# Shaping a nanobody against a Paenibacillus esterase domain

The target, an SGNH hydrolase-type esterase domain-containing protein from Paenibacillus: MSLSATISNLENGKHQHIVVYGTSLTEGGAWVSGLKEILDRRFPGQVKLTNSAKAAQWSGWGVEHLEERVIAFAPDAVFLEFAINDSYLPYQTSITKCGENLNALIDRLRAANKNCEILLMTMNPPVREHLEIRPLIEQYYQVYRDTARLRGLLLIDHYPVWRRMLDENPAEFDRLIPDGIHPSDEGSTTITLAEIVKTWL

The starting nanobody: DVQLQESGGGLVQAGGSLRLSCAASGSTDLLLSMGWWRQAPGKEREFVARIIILGLISLADSVKGRFTISIDSAENTLALQMNRLKPEDTAVYYCFAQDARLYWGQGTQVTVSS

Computed backbone of the complex, before any changes:
């Protein structure tokens, strides 16, 4: 029996609609199309996946647009990742506000469907100029870890596998995240998607 | 689990060609990539080529233009076509597959003589 209600439902032959909601790391992330391909191999004809993420957006935008971009689809599962843009200093979103917005997203999703499975994600570390403008990024990712624990939600914590690669093989890290923040298609599939497969599937 | 069976290694003269094959069996529905690493005597294992989901292909710089990787999805069989072989290509070639874990074949010897 999977820890995921969504995966258990799929194993029992039910149809599931998954929405992914977040930043450029999701809107343009090859992990999304890769996840759909994996799920279609495993559960043919059972999965709908909608990518409602938007580049350059943060949790405040997420709260504002939640109805039309997520709730309106009546999803069975929602992935959330806004921490990397909440941490972006020009957006003036404090660690406290990040947590408030994340909990507002969770509260509204549960109010719309008490059975909606909500998955929180940290993401990869930004480096170089992207880290300089996000000096507190680790504390923003910690909000996601703490919220998942306190709310009893699944967490896919991408940060450690990327952090280890950065520490132990920085050339490989730079090859897979060449601009210092957005994984290449290879990085998004072989590292990001692999962690989702490990944790969720 | 995934089981991998390599074939096609052998001895070939420099400038020649070989085709390696790797058959995957077991629980293959979650595979994200398949490919090849190689290990020359006294050296660390090094990446050669992989096929990744969504049709992505990655090749090491040292083999670009000489090696071609392909997959027969109907038979779950990975192939590595190695052309214009050099003595530096001499190594044990290991097939690998990836889901959340890495799986390795037992290896096949490729020897390129001058």
């Amino acid at each position: 029996m999977s820890l995921s209600a969504t995966i258990s439902n799929l194993e029992n032959g039910k149809h599931q609609h998954i929405v992914v909601y977040g930043t450029s790391l999701t809107e343009g992330g090859a992990w999304v199309s890769g996840l759909k391909e994996i799920l279609d191999r495993r559960f043919p004809g059972q999965v709908k996946l909608t990518n409602s993420a938007k580049a350059a957006q943060w949790s405040g935008w997420g709260v504002e647009h939640l109805e039309e971009r997520v709730i309106a689809f009546a999803p069975d599962a929602v992935f959330l990742e806004f921490a990397i843009n909440d941490s972006y200093l020009p957006y003036q979103t404090s660690i406290t506000k990040c947590g408030e917005n994340l909990n507002a997203l969770i509260d509204r999703l549960r109010a719309a469907n008490k059975n909606c499975e909500i998955l929180l994600m940290t993401m990869n570390p930004p480096v170089r100029e992207h880290l300089e403008i996000r000096p507190l990024i680790e504390q923003y990712y910690q909000v996601y870890r703490d919220t998942a624990r306190l709310r009893g939600l699944l967490l896919i914590d991408h940060y450690p596998v990327w952090r280890r690669m950065l520490d132990e093989n920085p050339a490989e890290f730079d090859r897979l995240i060449p601009d210092g923040i957005h994984p290449s298609d290879e990085g998004s599939t072989t590292i990001t998607l692999a962690e989702i497969v490990k944790t969720w599937l | 689990d995934v089981q991998l069976q390599e074939s096609g290694g052998g001895l070939v003269q420099a400038g020649g060609s070989l085709r390696l094959s790797c058959a995957a069996s077991g629980s293959t529905d979650l595979l994200l990539s398949m490919g090849w690493w190689r290990q020359a005597p006294g050296k660390e294992r090094e990446f050669v080529a992989r096929i990744i989901i969504l049709g992505l292909i990655s090749l090491a710089d040292s083999v670009k233009g000489r090696f071609t990787i392909s997959i027969d999805s109907a038979e779950n069989t990975l192939a590595l076509q190695m052309n214009r072989l050099k003595p530096e290509d001499t190594a044990v070639y290991y097939c690998f597959a990836q889901d959340a874990r890495l799986y390795w074949g037992q290896g096949t010897q490729v020897t390129v003589s001058s």

The site is mostly helical. Target I38, L193, A194 and V197 form a hydrophobic patch, with acidic E37, D185 and E186 and basic R41, R42, R175 and K198 around it. Numbering is sequential along each chain and follows no antibody scheme.

Every structure and every effect on binding here is a computational prediction, not a measurement. Each variant is made from, and compared with, the template: the best design so far.

## CDR1 and CDR2 against the helices

Problem: What is the effect of L30Y+S58F+A100L on binding?

Solution: Strongly negative, by prediction. In the template, binder L30 rests on target V197 and binder A100 on target K198. The variant has no reliable pose, so contacts cannot show which enlargement matters.

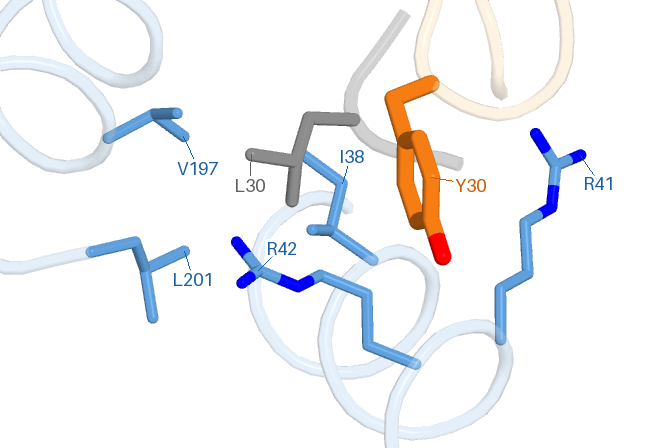
L30Y near target I38, R41 and V197, with the old side chain gray, the new one orange and target residues blue. In every panel, a dashed line is a polar contact in that particular model; the text follows the consensus of the predictions, so the two can differ.

Problem: Does L30P+R50K+L56Q damage binding?

Solution: It does; predicted binding suffers badly. Binder K50 forms a salt bridge with target E186, but P30 leaves target V197 for I38 and R41, and Q56 only grazes target D185. CDR1 also loses its backbone hydrogen bonds to target R41, perhaps because proline reshapes the loop.

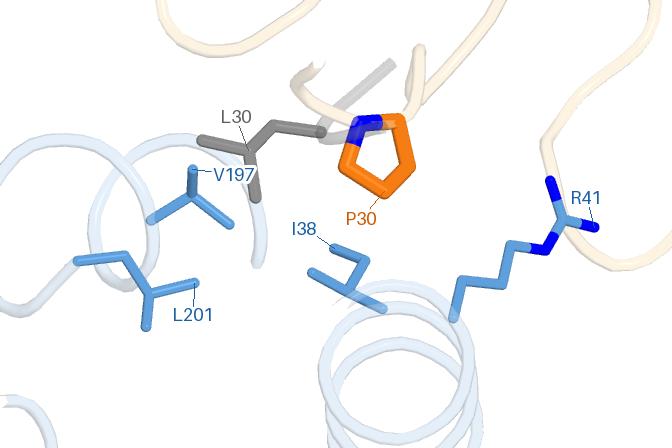
L30P beside target I38, R41, V197 and L201.

Problem: How does L32M+I53L+L54W alter recognition of the target?

Solution: Modelled recognition worsens sharply. Binder M32 adds target V197, while W54 spreads onto target E37, I38 and T189, previously covered by binder I53. L53 has no stable contact, suggesting that the bulky tryptophan displaces its neighbour.

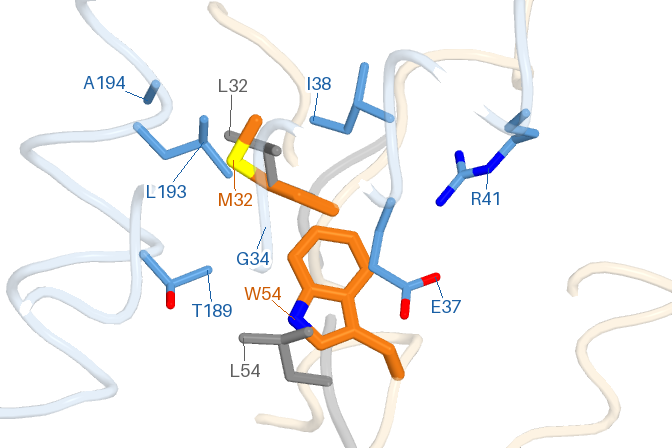
L54W+L32M with target G34, E37, I38, T189 and L193.

Problem: After L30F+L32T+S58R, does the nanobody bind more or less avidly?

Solution: Far less avidly, the prediction suggests, and the variant cannot be placed with confidence. Template L32 lies against target I38, L193 and A194, where small, polar threonine plausibly fits poorly, though its effect is not isolated.

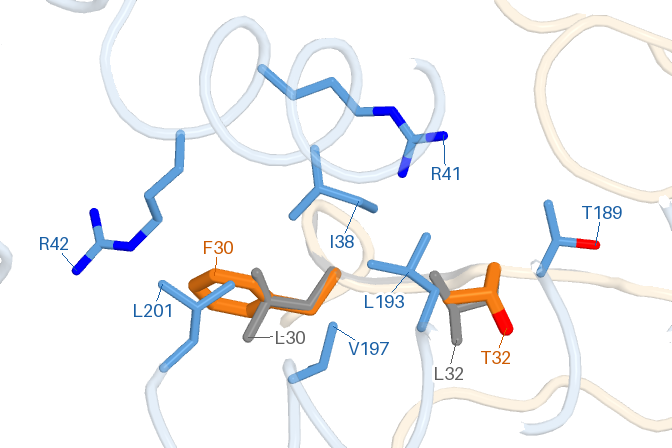
L32T+L30F, laid onto the template's pose, near target I38, L193 and V197.

## The surface around target D185 and T189

Problem: What effect does L30W+I53M+L56M have on binding?

Solution: A very negative one is predicted. Template L30 touches target V197, I53 covers target G34, E37, I38 and T189, and L56 meets target D185. All three remain hydrophobic, but no dependable pose emerges to explain the loss.

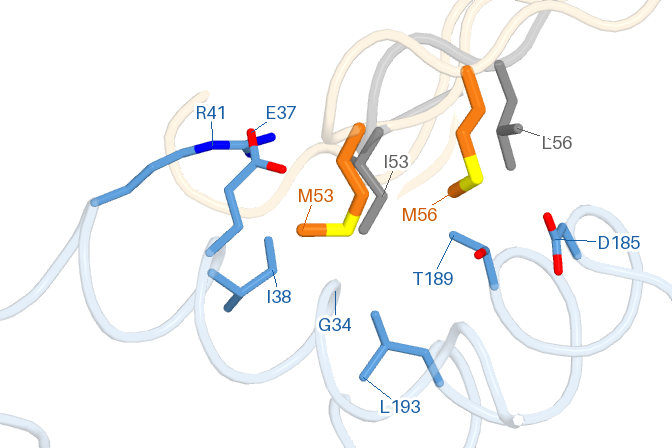
I53M+L56M among target E37, I38, D185 and T189.

Problem: Is binding harmed by L32I+I52L+L56K?

Solution: It isn't; predicted binding improves, and this variant becomes the template. Binder I32 keeps target I38, L193 and A194 and adds T189 and T190, while L52 trades target T190 for T189. K56 retains leucine's packing against target D185 and adds a salt bridge, as lysine's long, positively tipped chain allows. Together these gains appear to outweigh the loss of CDR1's backbone hydrogen bonds to target R41.

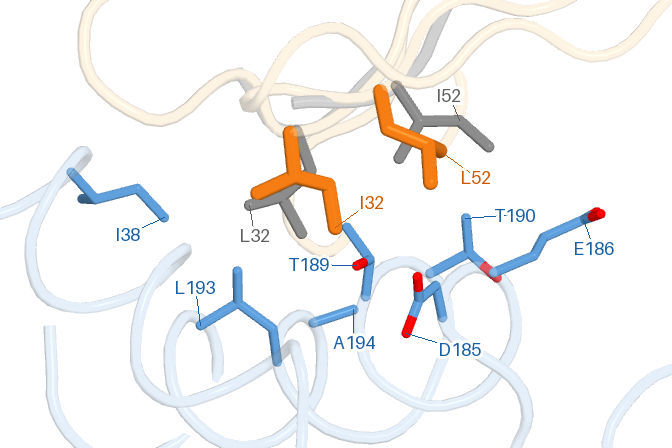
L32I+I52L with target I38, E186, T189, T190 and L193.

Problem: What does R50D+L52Y+A100G do to recognition?

Solution: Computed recognition becomes much worse. Binder R50 pairs with target E186 in the template, whereas D50 puts a like charge beside it, a probable penalty. G100 keeps only a faint touch on target K198, and binder L30 loses target V197 and L201. Y52's wider packing and hydrogen bond to the target's E186 backbone do not compensate.

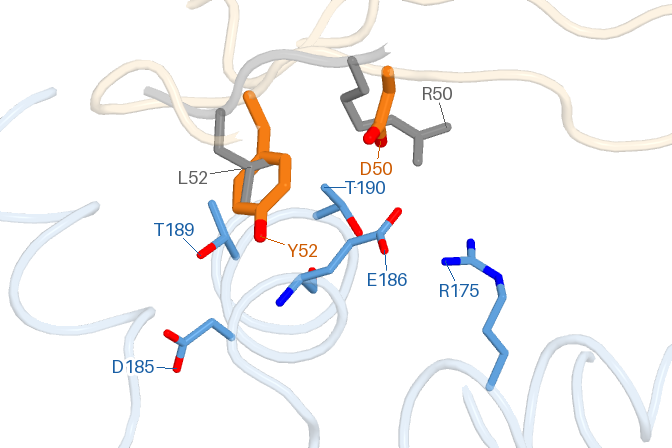
L52Y+R50D near target R175, D185, E186 and T190.

Problem: With I32L+S33D+L52M, is binding tighter or weaker?

Solution: Much weaker, as modelled, with no trustworthy pose. Binder I32 and L52 both pack against target T189 in the template, and S33 brushes target T190. The starting design accommodates L32, so suspicion leans toward M52 or the new charge at binder 33, although the cause is unresolved.

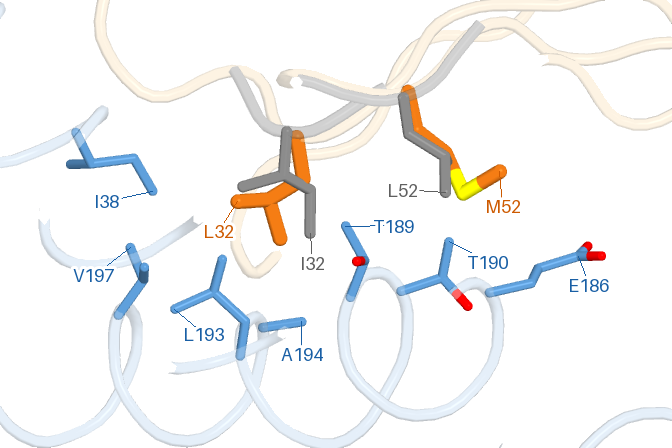
I32L+L52M beside target I38, E186, T189 and L193.

Problem: What is the effect of I53T+L54P+S58Y on binding?

Solution: Markedly negative, by computation. Binder T53 gives up target E37 and R41 while picking up G34, which P54 loses. Y58 hydrogen-bonds to the target's E186 backbone, and CDR1 regains its bonds to target R41. Those additions may count for less than hydrophobic cover and loop shape at the CDR2 tip.

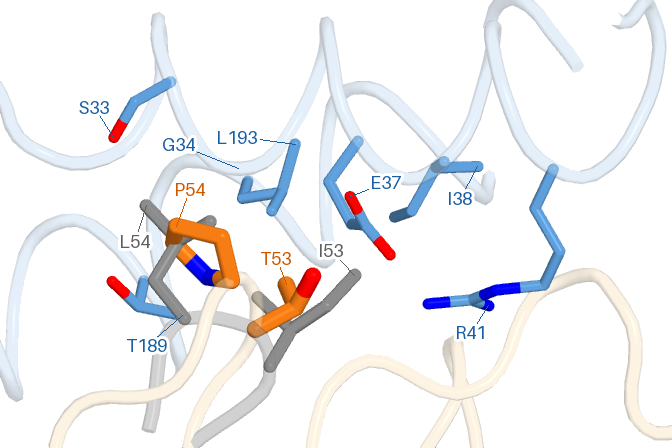
I53T+L54P with target S33, G34, E37 and I38.

## CDR3 and the flanks of the other loops

Problem: Does S58K+Q98L+A100D impair binding?

Solution: It does; expected binding falls steeply, and the pose is uncertain. Template Q98 hydrogen-bonds to the backbone of target T190, which a leucine side chain cannot do. Binder D100 might pair with target K198, but it also brings charge near the hydrophobic patch. Neither explanation is confirmed.

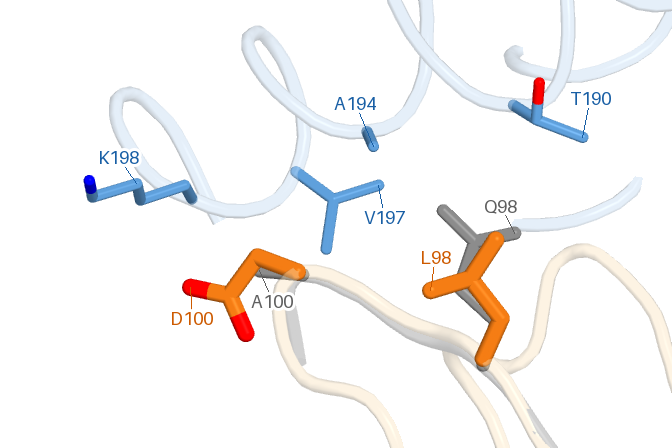
A100D+Q98L, laid onto the template's pose, near target T190, A194, V197 and K198.

Problem: How does L31I+I53V+S58R change recognition?

Solution: Predicted recognition improves, making this the template. Where binder S58 only skims target E186, R58 reaches it with a salt bridge, despite lying against positive target R175. I31 makes a backbone hydrogen bond to target R41, while the smaller V53 keeps only target E37, and binder D29 loses its salt bridge to target R42. The new charge pair plausibly helps, though S58R does not rescue the earlier variant carrying L30F+L32T.

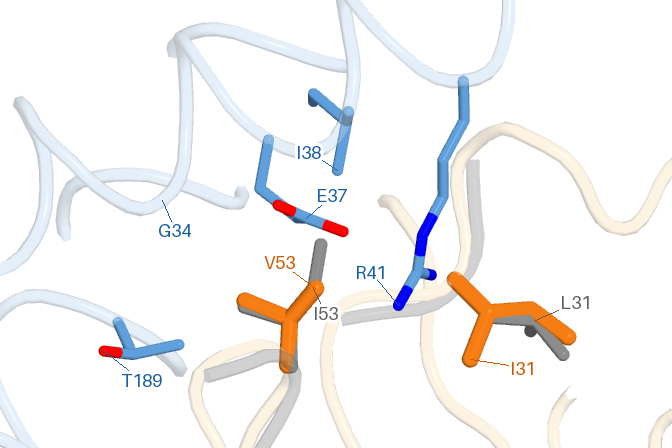
I53V+L31I beside target E37, I38 and R41.

Problem: After I32V+R50L+R58E, is the target bound more or less avidly?

Solution: Much less avidly, in the prediction. Both binder arginines give up their salt bridges to target E186, and E58 faces it with a like charge. The shorter V32 keeps target L193 but loses I38, T189 and A194. Charge and packing probably both contribute.

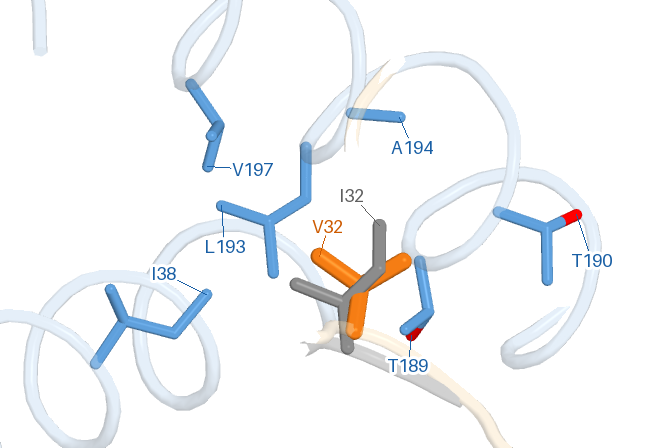
I32V among target I38, T189, L193 and A194.

Problem: What effect does T28I+I57T+L102Y have on binding?

Solution: A positive one is computed, and the variant becomes the template. None of these binder positions touches the target steadily, before or after. Binder L30 gains packing against target I38, possibly through a loop adjustment, but the contacts do not really explain the improvement.

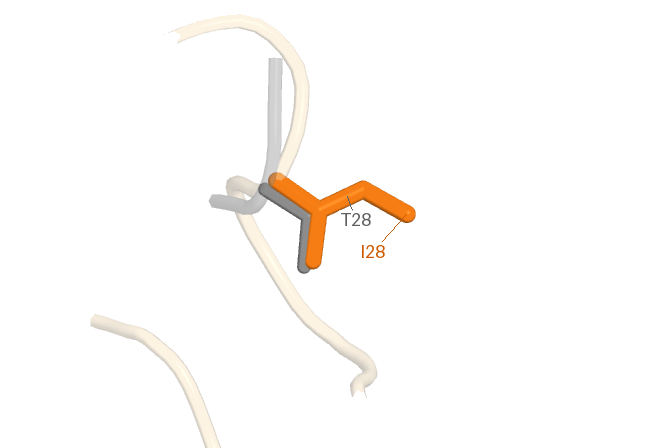
T28I, with no target residue close enough to be drawn.

Problem: Does V53I+R58S+A100V damage binding?

Solution: It does; modelled binding suffers. Binder I53 recovers target I38 and R41, and V100 keeps alanine's contacts with target V197 and K198. However, S58 cannot retain the salt bridge to target E186, and binder L30 loses target I38 and L201. These losses seem to outweigh the added packing.

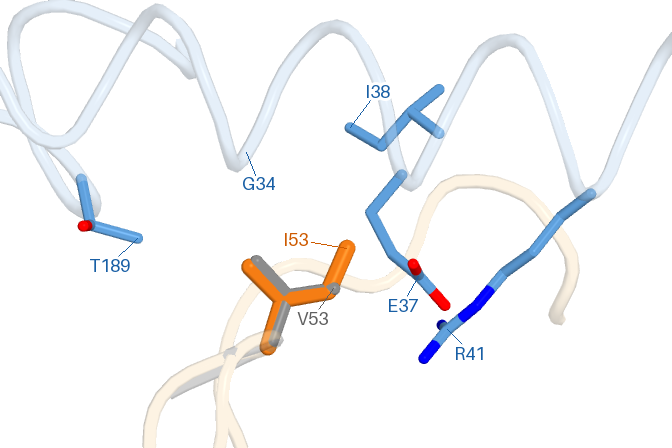
V53I near target E37, I38 and R41.

Problem: How does I31L+R50W+V53M affect recognition?

Solution: Predicted recognition worsens greatly. Tryptophan cannot reproduce binder R50's salt bridge with target E186, and methionine lengthens the side chain facing target E37. With no convincing pose, these remain possible causes only.

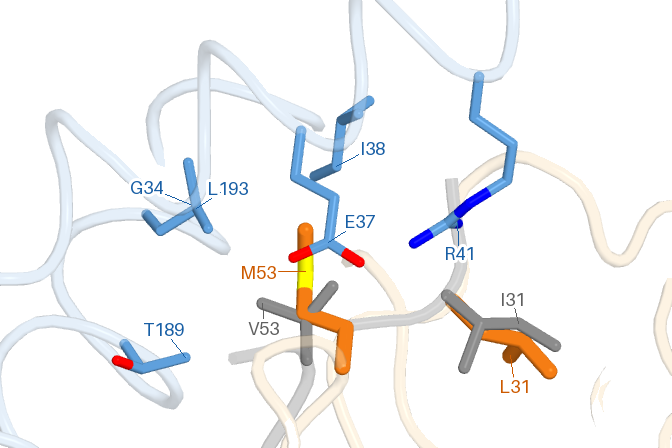
V53M+I31L with target G34, E37, I38 and R41.

## The whole interface

The best design carries L32I+I52L+L56K, L31I+I53V+S58R and T28I+I57T+L102Y. Its interface is confidently modelled, and its predicted binding is far better than the starting nanobody's.

Its sequence: DVQLQESGGGLVQAGGSLRLSCAASGSIDLIISMGWWRQAPGKEREFVARILVLGKTRLADSVKGRFTISIDSAENTLALQMNRLKPEDTAVYYCFAQDARYYWGQGTQVTVSS

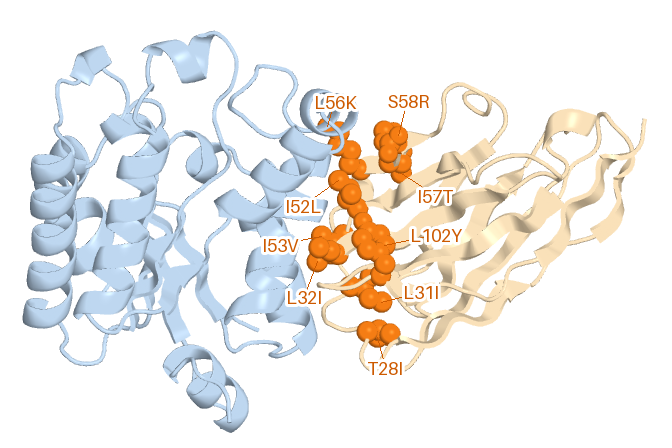
The final complex, with the target pale blue, the binder pale orange and side chains that differ from the start as orange spheres.

The predictions favor aliphatic side chains on the target's hydrophobic patch: binder I32 on target I38, T189, L193 and A194, and binder L30 on target I38, V197 and L201. In CDR2, they favor L52 against target D185, E186 and T189, with V53 and L54 covering the surface around target E37. In CDR3, Q98 bonds to the target's T190 backbone, and small A100 sits against target V197 and K198.

They also favor long, positive side chains opposite the acidic pair: binder K56 for target D185, and binder R50 and R58 for target E186.

Variants fare poorly with acids facing target E186, any tested replacement of binder R50 or A100, aromatics or proline at binder 30 or 54, or smaller residues at binder 32. Because every mutation is tested alongside others, these preferences are inferences from combinations.